Researcher: The target is a DUF3168 domain-containing protein: MDMFKITTEVRALLLDNPNIVSLIEDKIFPVIAPESTEGDFITYQRDGYKQVYTKYGVADQIPYVNVVAVSDDYNRNQELAVLIYDTLSGDFRNPDIHIQLEDSTEDFIDGKFIQILQFSIQQK

The starting nanobody, numbered sequentially rather than by an antibody scheme, is: QLQLVESGGGLVQAGGSLRLSCTASGSTSRMGWFRQGPGKEREFVAYINLISGRIYYADSVKGRFTISRDNAKNTLYLQMNSLKSEDTAVYYCAAFPDDDYAELVWGKGTRVTVSS

Structure prediction before any mutation:
């Protein structure tokens, strides 16, 4: 798995949850949403990575991905964040990865409620 | 362009069975069924990813409905057994084209009415 392309896998996992698709359909965008986007949506982007070292060199590389839920209603925003968390947390096959929530924050920008979830993605 | 055509809707008595079909005019590996009952929001029914093999059902239909696909005919099926009056809805086929950043495509729907 190319760790710089891991975000494509994140989008695919989100689209495999019909409860997410029911709420926002295909409105899951890399980095920023198109200006014409209406209703609730998700954005995602890679946000750096961590190298794990031993005295013998690099043992692992751990990419981080931010997944952002955007809504004009706080309760729907929280519901979407819960779905993102439930969908992405855990162990997956093909590729064999473990995804773990590392941090989450709330924000309010330009009339939108925002939930920012940061996940680490480890290849197993 | 991916297009979806549903068929198989109709009037059926409670406890009966019905099979819905959705024929796709393009390549897709993520397909599903959603429904909208009278005065209700559209809700998830069943969903399949043919690459991963993952199949999902709404709790309200588990054990009664079965999603399947005939890859040769590019057709998605929903076998609905033990139908109840609350299953009355317009049933929509939905699918993602097989391309990067695919947009969701909806069919026009097929009406299912379950009478007592």
């Amino acid at each position: 798995m190319d760790m710089f392309k891991i975000t494509t896998e994140v989008r695919a996992l989100l689209l495999d949850n019909p409860n997410i698709v029911s709420l926002i359909e295909d409105k899951i965008f890399p980095v920023i949403a198109p200006e014409s986007t209406e209703g609730d949506f998700i954005t995602y982007q890679r946000d750096g990575y961590k190298q794990v070292y031993t005295k013998y060199g690099v043992a692992d590389q751990i990419p981080y991905v931010n997944v952002v839920a955007v809504s004009d209603d706080y309760n729907r925003n929280q519901e979407l964040a819960v779905l993102i968390y439930d969908t992405l947390s855990g162990d997956f096959r093909n590729p064999d990865i473990h995804i773990q929530l590392e941090d989450s924050t709330e924000d309010f920008i330009d009339g939108k409620f925002i939930q920012i979830l940061q996940f680490s993605i480890q290849q197993k | 362009q991916l297009q979806l055509v549903e068929s198989g809707g109709g009037l059926v008595q409670a406890g009966g069975s019905l099979r819905l079909s959705c024929t796709a005019s393009g390549s897709t590996s993520r397909m599903g069924w959603f429904r909208q009952g009278p005065g209700k929001e559209r809700e998830f029914v069943a969903y399949i990813n043919l690459i991963s093999g993952r199949i999902y059902y709404a709790d309200s239909v588990k054990g009664r409905f079965t999603i399947s696909r005939d890859n040769a005919k590019n057709t998605l099926y929903l076998q609905m057994n033990s139908l109840k009056s609350e299953d009355t809805a317009v049933y929509y086929c939905a699918a993602f084209p097989d391309d990067d950043y695919a947009e969701l495509v909806w069919g026009k729907g097929t009406r299912v009415t379950v009478s007592s």

Modeller: However plausible, the structures and binding effects described here are only predictions, not measurements.

Researcher: What does changing the binder's arginine 30 to tyrosine do?

Modeller: Predicted affinity falls. Arg30 rests against target Ala12 and forms a salt bridge with Asp16 on the same helix. Tyrosine cannot supply that positive charge, a likely reason for the loss, though the mutant has no reliable pose.

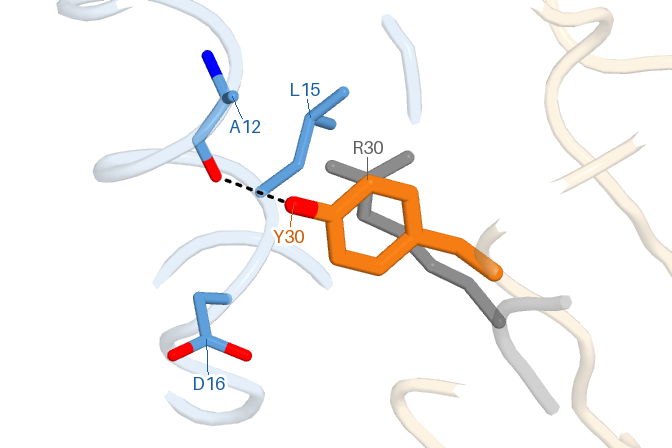
Arginine 30 to tyrosine, old side chain gray and new orange, with target Ala12, Leu15 and Asp16 in blue. These views use one predicted model apiece and draw its polar contacts as dashes; only those that persist from model to model count as bonds in the text.

Researcher: What about tyrosine 47 to isoleucine with arginine 54 to lysine?

Modeller: The pair is expected to hurt. Tyr47 hydrogen-bonds to the target's Leu15 backbone and lies against Asp16 and Pro18, whereas Arg54 only grazes the surface. The new contacts are uncertain, but isoleucine's lack of a hydroxyl may matter.

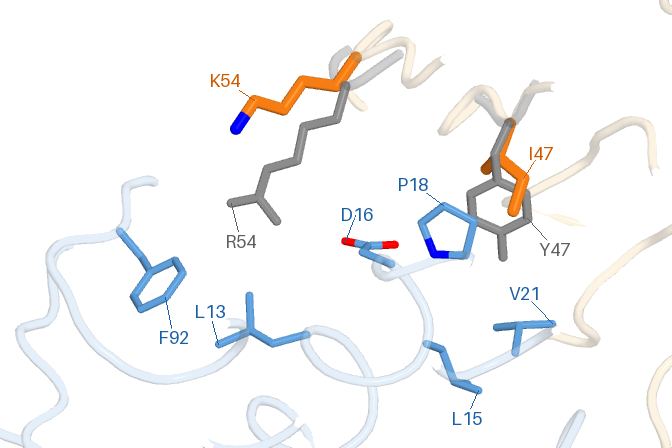
Tyrosine 47 to isoleucine and arginine 54 to lysine, overlaid on the parent pose near target Leu15, Asp16 and Pro18.

Researcher: And arginine 30 to threonine with tyrosine 101 to arginine?

Modeller: The modelled interface deteriorates. Threonine cannot keep the salt bridge to target Asp16, and Tyr101's ring, which lies against target Arg11 and Pro30, becomes a potentially repelled positive group. Either could be responsible.

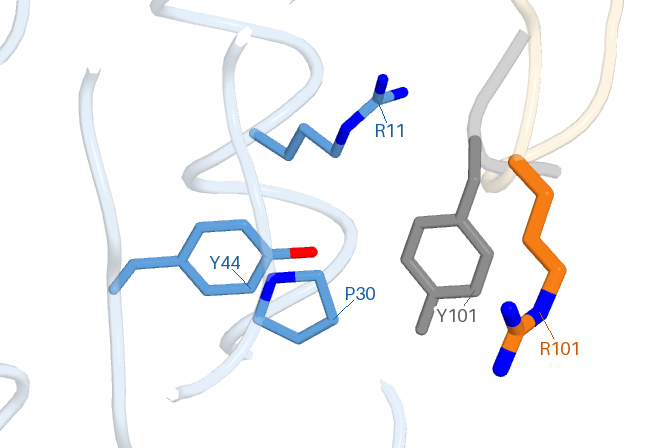
Tyrosine 101 to arginine, with target Arg11, Pro30 and Tyr44.

Researcher: How does phenylalanine 96 to leucine fare?

Modeller: Predicted affinity is lower. Phe96 fits against target Leu15, Val21 and Asp26. Leucine's placement is unresolved, but although hydrophobic, it probably fills that patch less completely.

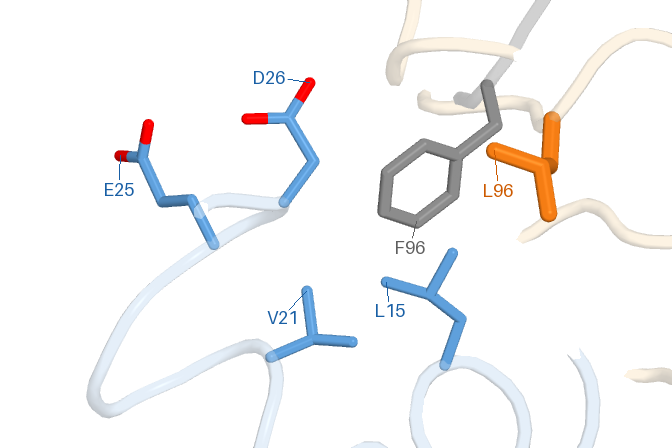
Phenylalanine 96 to leucine, with target Leu15, Val21 and Asp26.

Researcher: What of arginine 30 to methionine?

Modeller: It is expected to hurt, and no dependable pose emerges. Methionine is long and flexible but neutral, again suggesting that the charge facing target Asp16 matters.

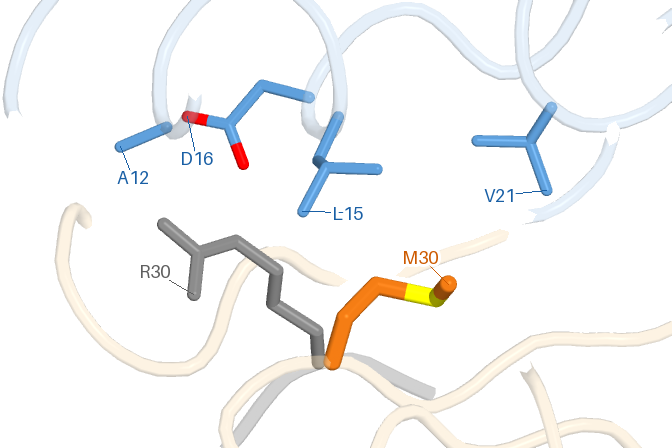
Arginine 30 to methionine, overlaid on the parent pose near target Ala12 and Asp16.

Researcher: Suppose we combine asparagine 49 to arginine, arginine 54 to aspartate and glutamate 103 to leucine?

Modeller: Predicted affinity falls. Leucine removes a negative charge near target Asp26, but the mutant also gives up Asn49, which hydrogen-bonds to target Asp16, and may put an acid near Asp16. These effects cannot be separated.

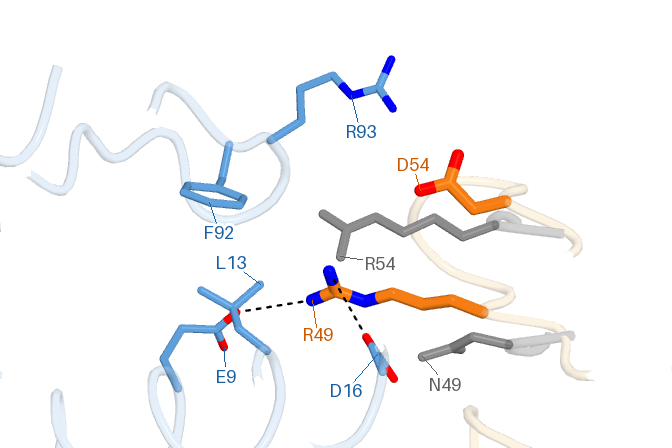
Asparagine 49 to arginine and arginine 54 to aspartate, with target Leu13, Asp16 and Phe92.

Researcher: And alanine 102 to proline?

Modeller: Predicted affinity rises sharply, and this becomes the parent sequence. Proline keeps alanine's backbone hydrogen bond to target Arg11 and adds contact with Leu15. Binder Tyr101 gains a hydrogen bond to the target's Ile28 backbone, binder Phe44 meets target Ser22, and binder Glu103 no longer crowds target Asp26. Proline's ring may both cover hydrophobic surface and steady the loop.

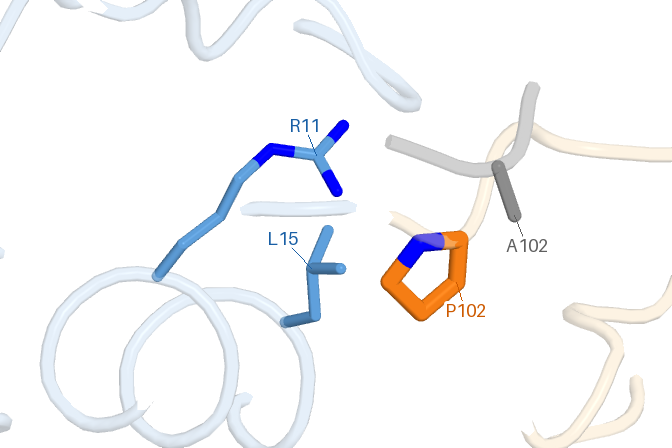
Alanine 102 to proline, with target Arg11 and Leu15.

Researcher: What happens with tyrosine 56 to threonine and tyrosine 101 to serine?

Modeller: The modelled interface deteriorates badly. Tyr56 touches target Pro18 and Asn19, while Tyr101 engages target Arg11, Pro30 and Ile28. Both replacements retain a hydroxyl but presumably lack the rings' reach and surface.

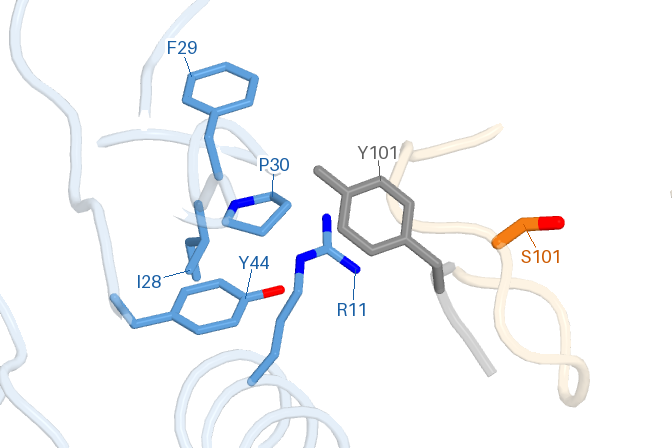
Tyrosine 101 to serine, overlaid on the parent pose near target Arg11, Ile28 and Pro30.

Researcher: And tyrosine 56 to valine, phenylalanine 96 to asparagine and proline 102 to leucine?

Modeller: Predicted affinity is much lower. The original residues together cover target Leu15, Pro18 and Val21. The mutant cannot be placed reliably, but losing two aromatic rings and proline's rigidity plausibly undoes that fit.

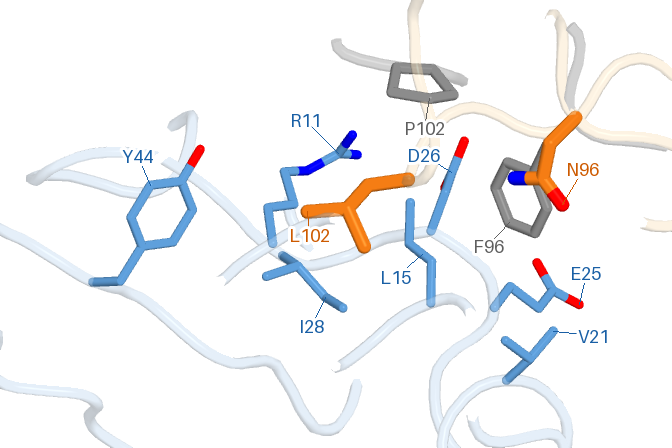
Phenylalanine 96 to asparagine and proline 102 to leucine, overlaid on the parent pose near target Arg11, Leu15 and Val21.

Researcher: What about leucine 104 to tyrosine?

Modeller: Predicted affinity is about the same, so the parent sequence stays. Leu104 lies against target Glu25 and Asp26, with a backbone hydrogen bond to the latter. Tyrosine makes no lasting contact and the binder sits differently, so the contacts do not explain the tie.

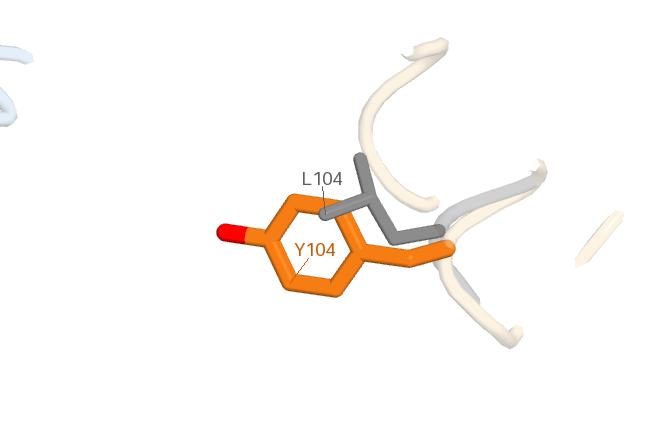
Leucine 104 to tyrosine, with the parent overlaid on the new pose and no target residue close enough to draw.

Researcher: How about asparagine 49 to lysine, tyrosine 101 to glycine and leucine 104 to arginine?

Modeller: These are expected to hurt greatly. The parent residues engage target Asp16, Arg11 and the Glu25–Asp26 loop, respectively. The new arrangement is uncertain, but disturbing all three sites, one by deleting a side chain, may be too much.

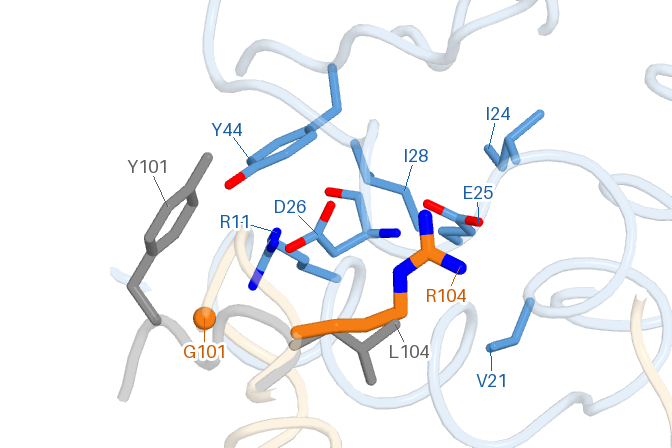
Tyrosine 101 to glycine and leucine 104 to arginine, overlaid on the parent pose near target Arg11, Glu25 and Asp26.

Researcher: And tyrosine 47 to serine, phenylalanine 96 to histidine and tyrosine 101 to arginine?

Modeller: Predicted affinity falls steeply, with no trustworthy pose. The tyrosines hydrogen-bond to the target backbone at Leu15 and Ile28, and Phe96 covers target Leu15 and Val21. More polar replacements probably suit this partly hydrophobic surface poorly.

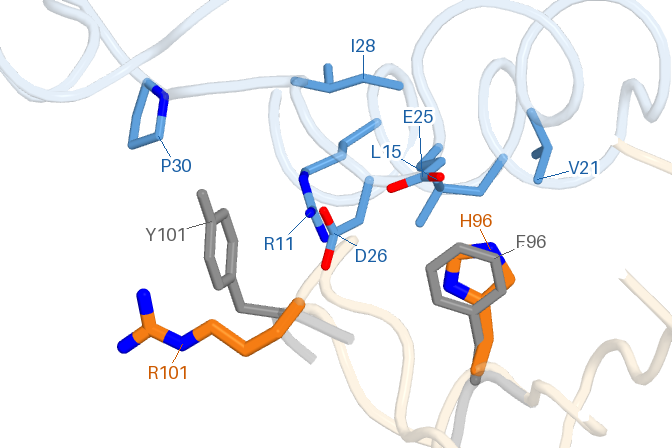
Tyrosine 101 to arginine and phenylalanine 96 to histidine, overlaid on the parent pose near target Arg11, Leu15 and Val21.

Researcher: What follows from aspartate 100 to proline, proline 102 to alanine and glutamate 103 to serine?

Modeller: The modelled interface deteriorates. Pro100 reaches target Arg11 and Pro30, where aspartate contributed little, but Ala102 loses proline's contacts with target Arg11 and Leu15. Binder Tyr101 shifts its hydrogen bond from target Ile28 to Pro30, and position 103 stays peripheral. The gains apparently do not cover the losses.

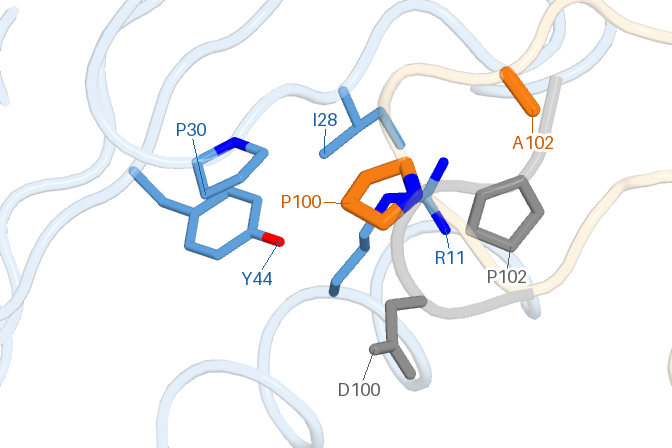
Aspartate 100 to proline and proline 102 to alanine, with the parent overlaid on the new pose near target Arg11 and Pro30.

Researcher: And phenylalanine 96 to serine?

Modeller: Predicted affinity is far lower. Small, polar serine would presumably leave target Leu15 and Val21 uncovered. Together with the leucine mutant, this argues for a large hydrophobic ring.

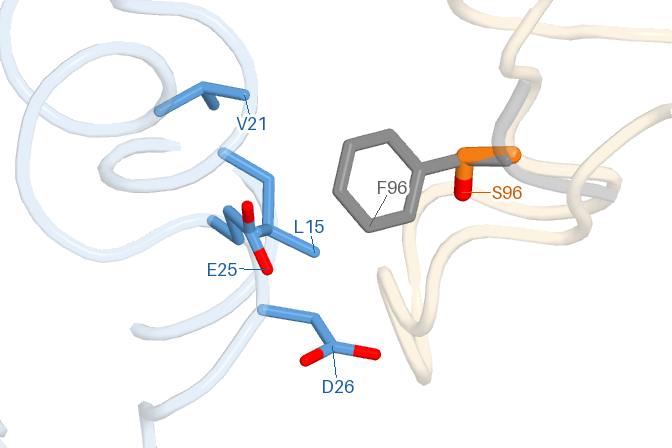
Phenylalanine 96 to serine, overlaid on the parent pose near target Leu15 and Val21.

Researcher: What does tyrosine 101 to tryptophan do?

Modeller: Predicted affinity hardly changes, and tyrosine stays. Tryptophan keeps the contacts with target Arg11 and Pro30 but loses the hydrogen bond to Ile28, while binder Leu104 picks up target Val21. Aromatic packing may matter more than that bond.

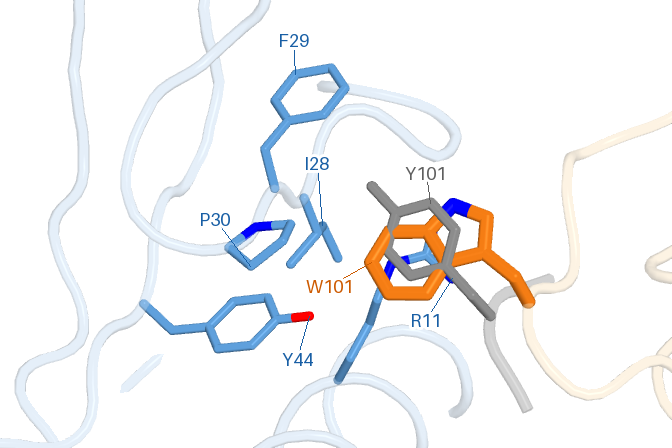
Tyrosine 101 to tryptophan, with target Arg11, Ile28 and Pro30.

Researcher: How about proline 97 to threonine with proline 102 to glutamate?

Modeller: The modelled interface improves, making this the parent sequence. Position 97 has no persistent target contact before or after. Glu102 still touches target Leu15, while the backbone hydrogen bond to target Arg11 passes to binder Tyr101, which loses its Arg11 packing and Ile28 bond. These exchanges do not clearly explain the gain, and neither substitution can be credited alone.

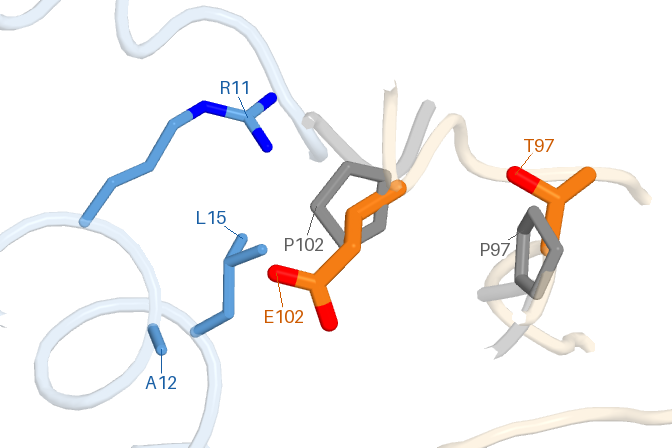
Proline 102 to glutamate and proline 97 to threonine, with target Arg11, Ala12 and Leu15.

Researcher: And arginine 30 to tyrosine, tyrosine 56 to leucine and glutamate 103 to aspartate?

Modeller: Predicted affinity falls sharply. In the parent, Arg30 bonds to the target's Ala12 backbone and pairs with Asp16, Tyr56 covers target Pro18, and Glu103 is marginal. The new contacts are unresolved, but the loss fits the earlier Arg30 substitutions.

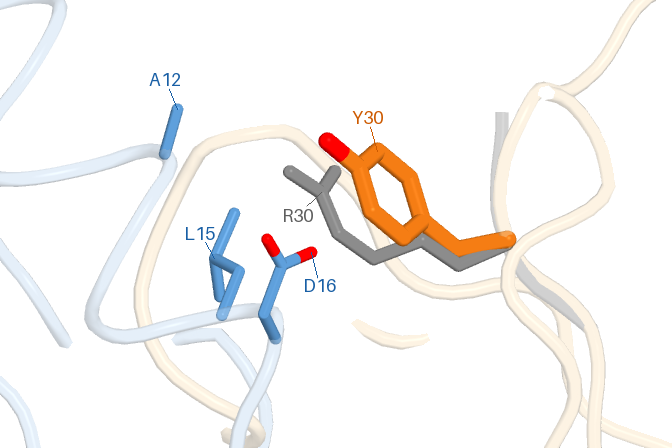
Arginine 30 to tyrosine, overlaid on the parent pose near target Ala12, Leu15 and Asp16.

Researcher: What about aspartate 100 to proline, glutamate 102 to glycine and glutamate 103 to lysine?

Modeller: They are expected to hurt. Gly102 takes the backbone hydrogen bond to target Arg11 from binder Tyr101 but gives up contact with target Leu15. Pro100 and Lys103 merely brush the target. Lost packing and a looser loop are possible causes.

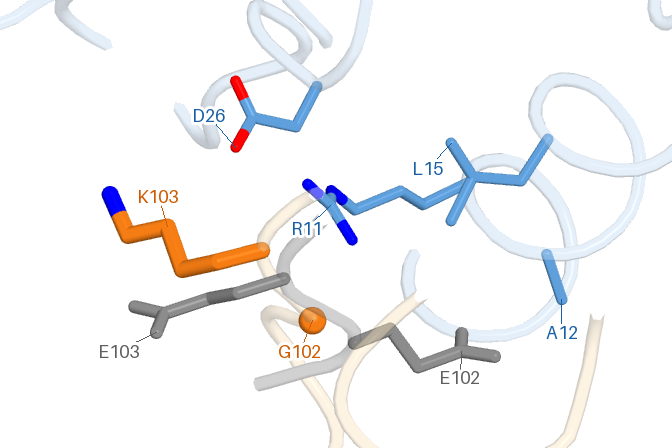
Glutamate 102 to glycine and glutamate 103 to lysine, with target Arg11, Leu15 and Asp26.

Researcher: And leucine 50 to isoleucine, aspartate 98 to alanine and glutamate 102 to proline?

Modeller: Predicted affinity is much higher, and all three are kept. Pro102 retains contact with target Leu15 and takes over the backbone bond to Arg11. Binder Tyr101 again lies against target Arg11 and Pro30 and bonds to Ile28. Positions 50 and 98 make no steady contact in either form, but could contribute indirectly.

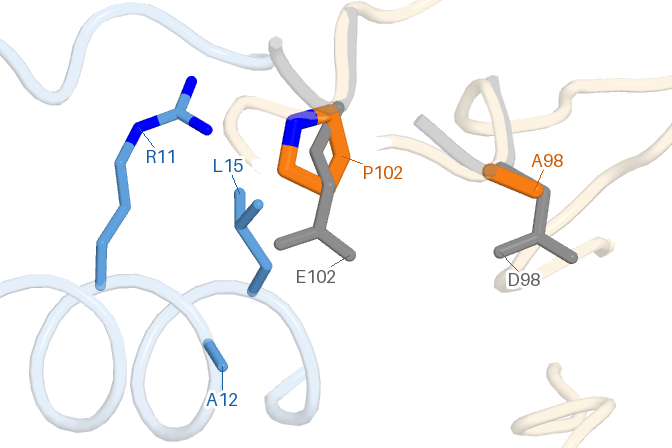
Glutamate 102 to proline and aspartate 98 to alanine, with target Arg11, Ala12 and Leu15.

Researcher: Which sequence ranks best overall?

Modeller: That mutant, with predicted affinity far above the start. It differs by leucine 50 to isoleucine, proline 97 to threonine, aspartate 98 to alanine and alanine 102 to proline: QLQLVESGGGLVQAGGSLRLSCTASGSTSRMGWFRQGPGKEREFVAYINIISGRIYYADSVKGRFTISRDNAKNTLYLQMNSLKSEDTAVYYCAAFTADDYPELVWGKGTRVTVSS

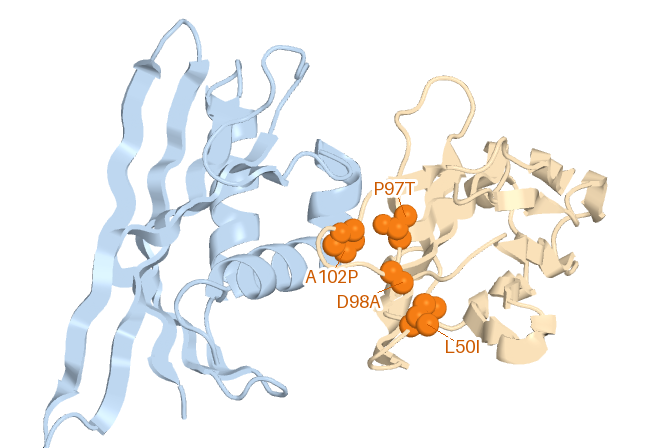
The final complex, target pale blue and binder pale orange, with side chains that differ from the start as orange spheres.

Researcher: What does this target want from a binder?

Modeller: The predictions favor a positive Arg30 opposite target Asp16, a large hydrophobic Phe96 over target Leu15 and Val21, and an aromatic ring at 101 against target Arg11 and Pro30. At 102 they favor proline, which touches target Leu15 while its backbone bonds to Arg11.

Binder Tyr47, Asn49 and Tyr56 add hydrogen bonds and packing around target Asp16 and Pro18, though their evidence comes only from combined substitutions. Binder Leu104 and Trp106 cover the target's acidic loop, with tyrosine tolerated at 104 in a different pose. The predictions argue against neutralizing position 30, shrinking 96, or replacing the interface tyrosines with small or charged residues.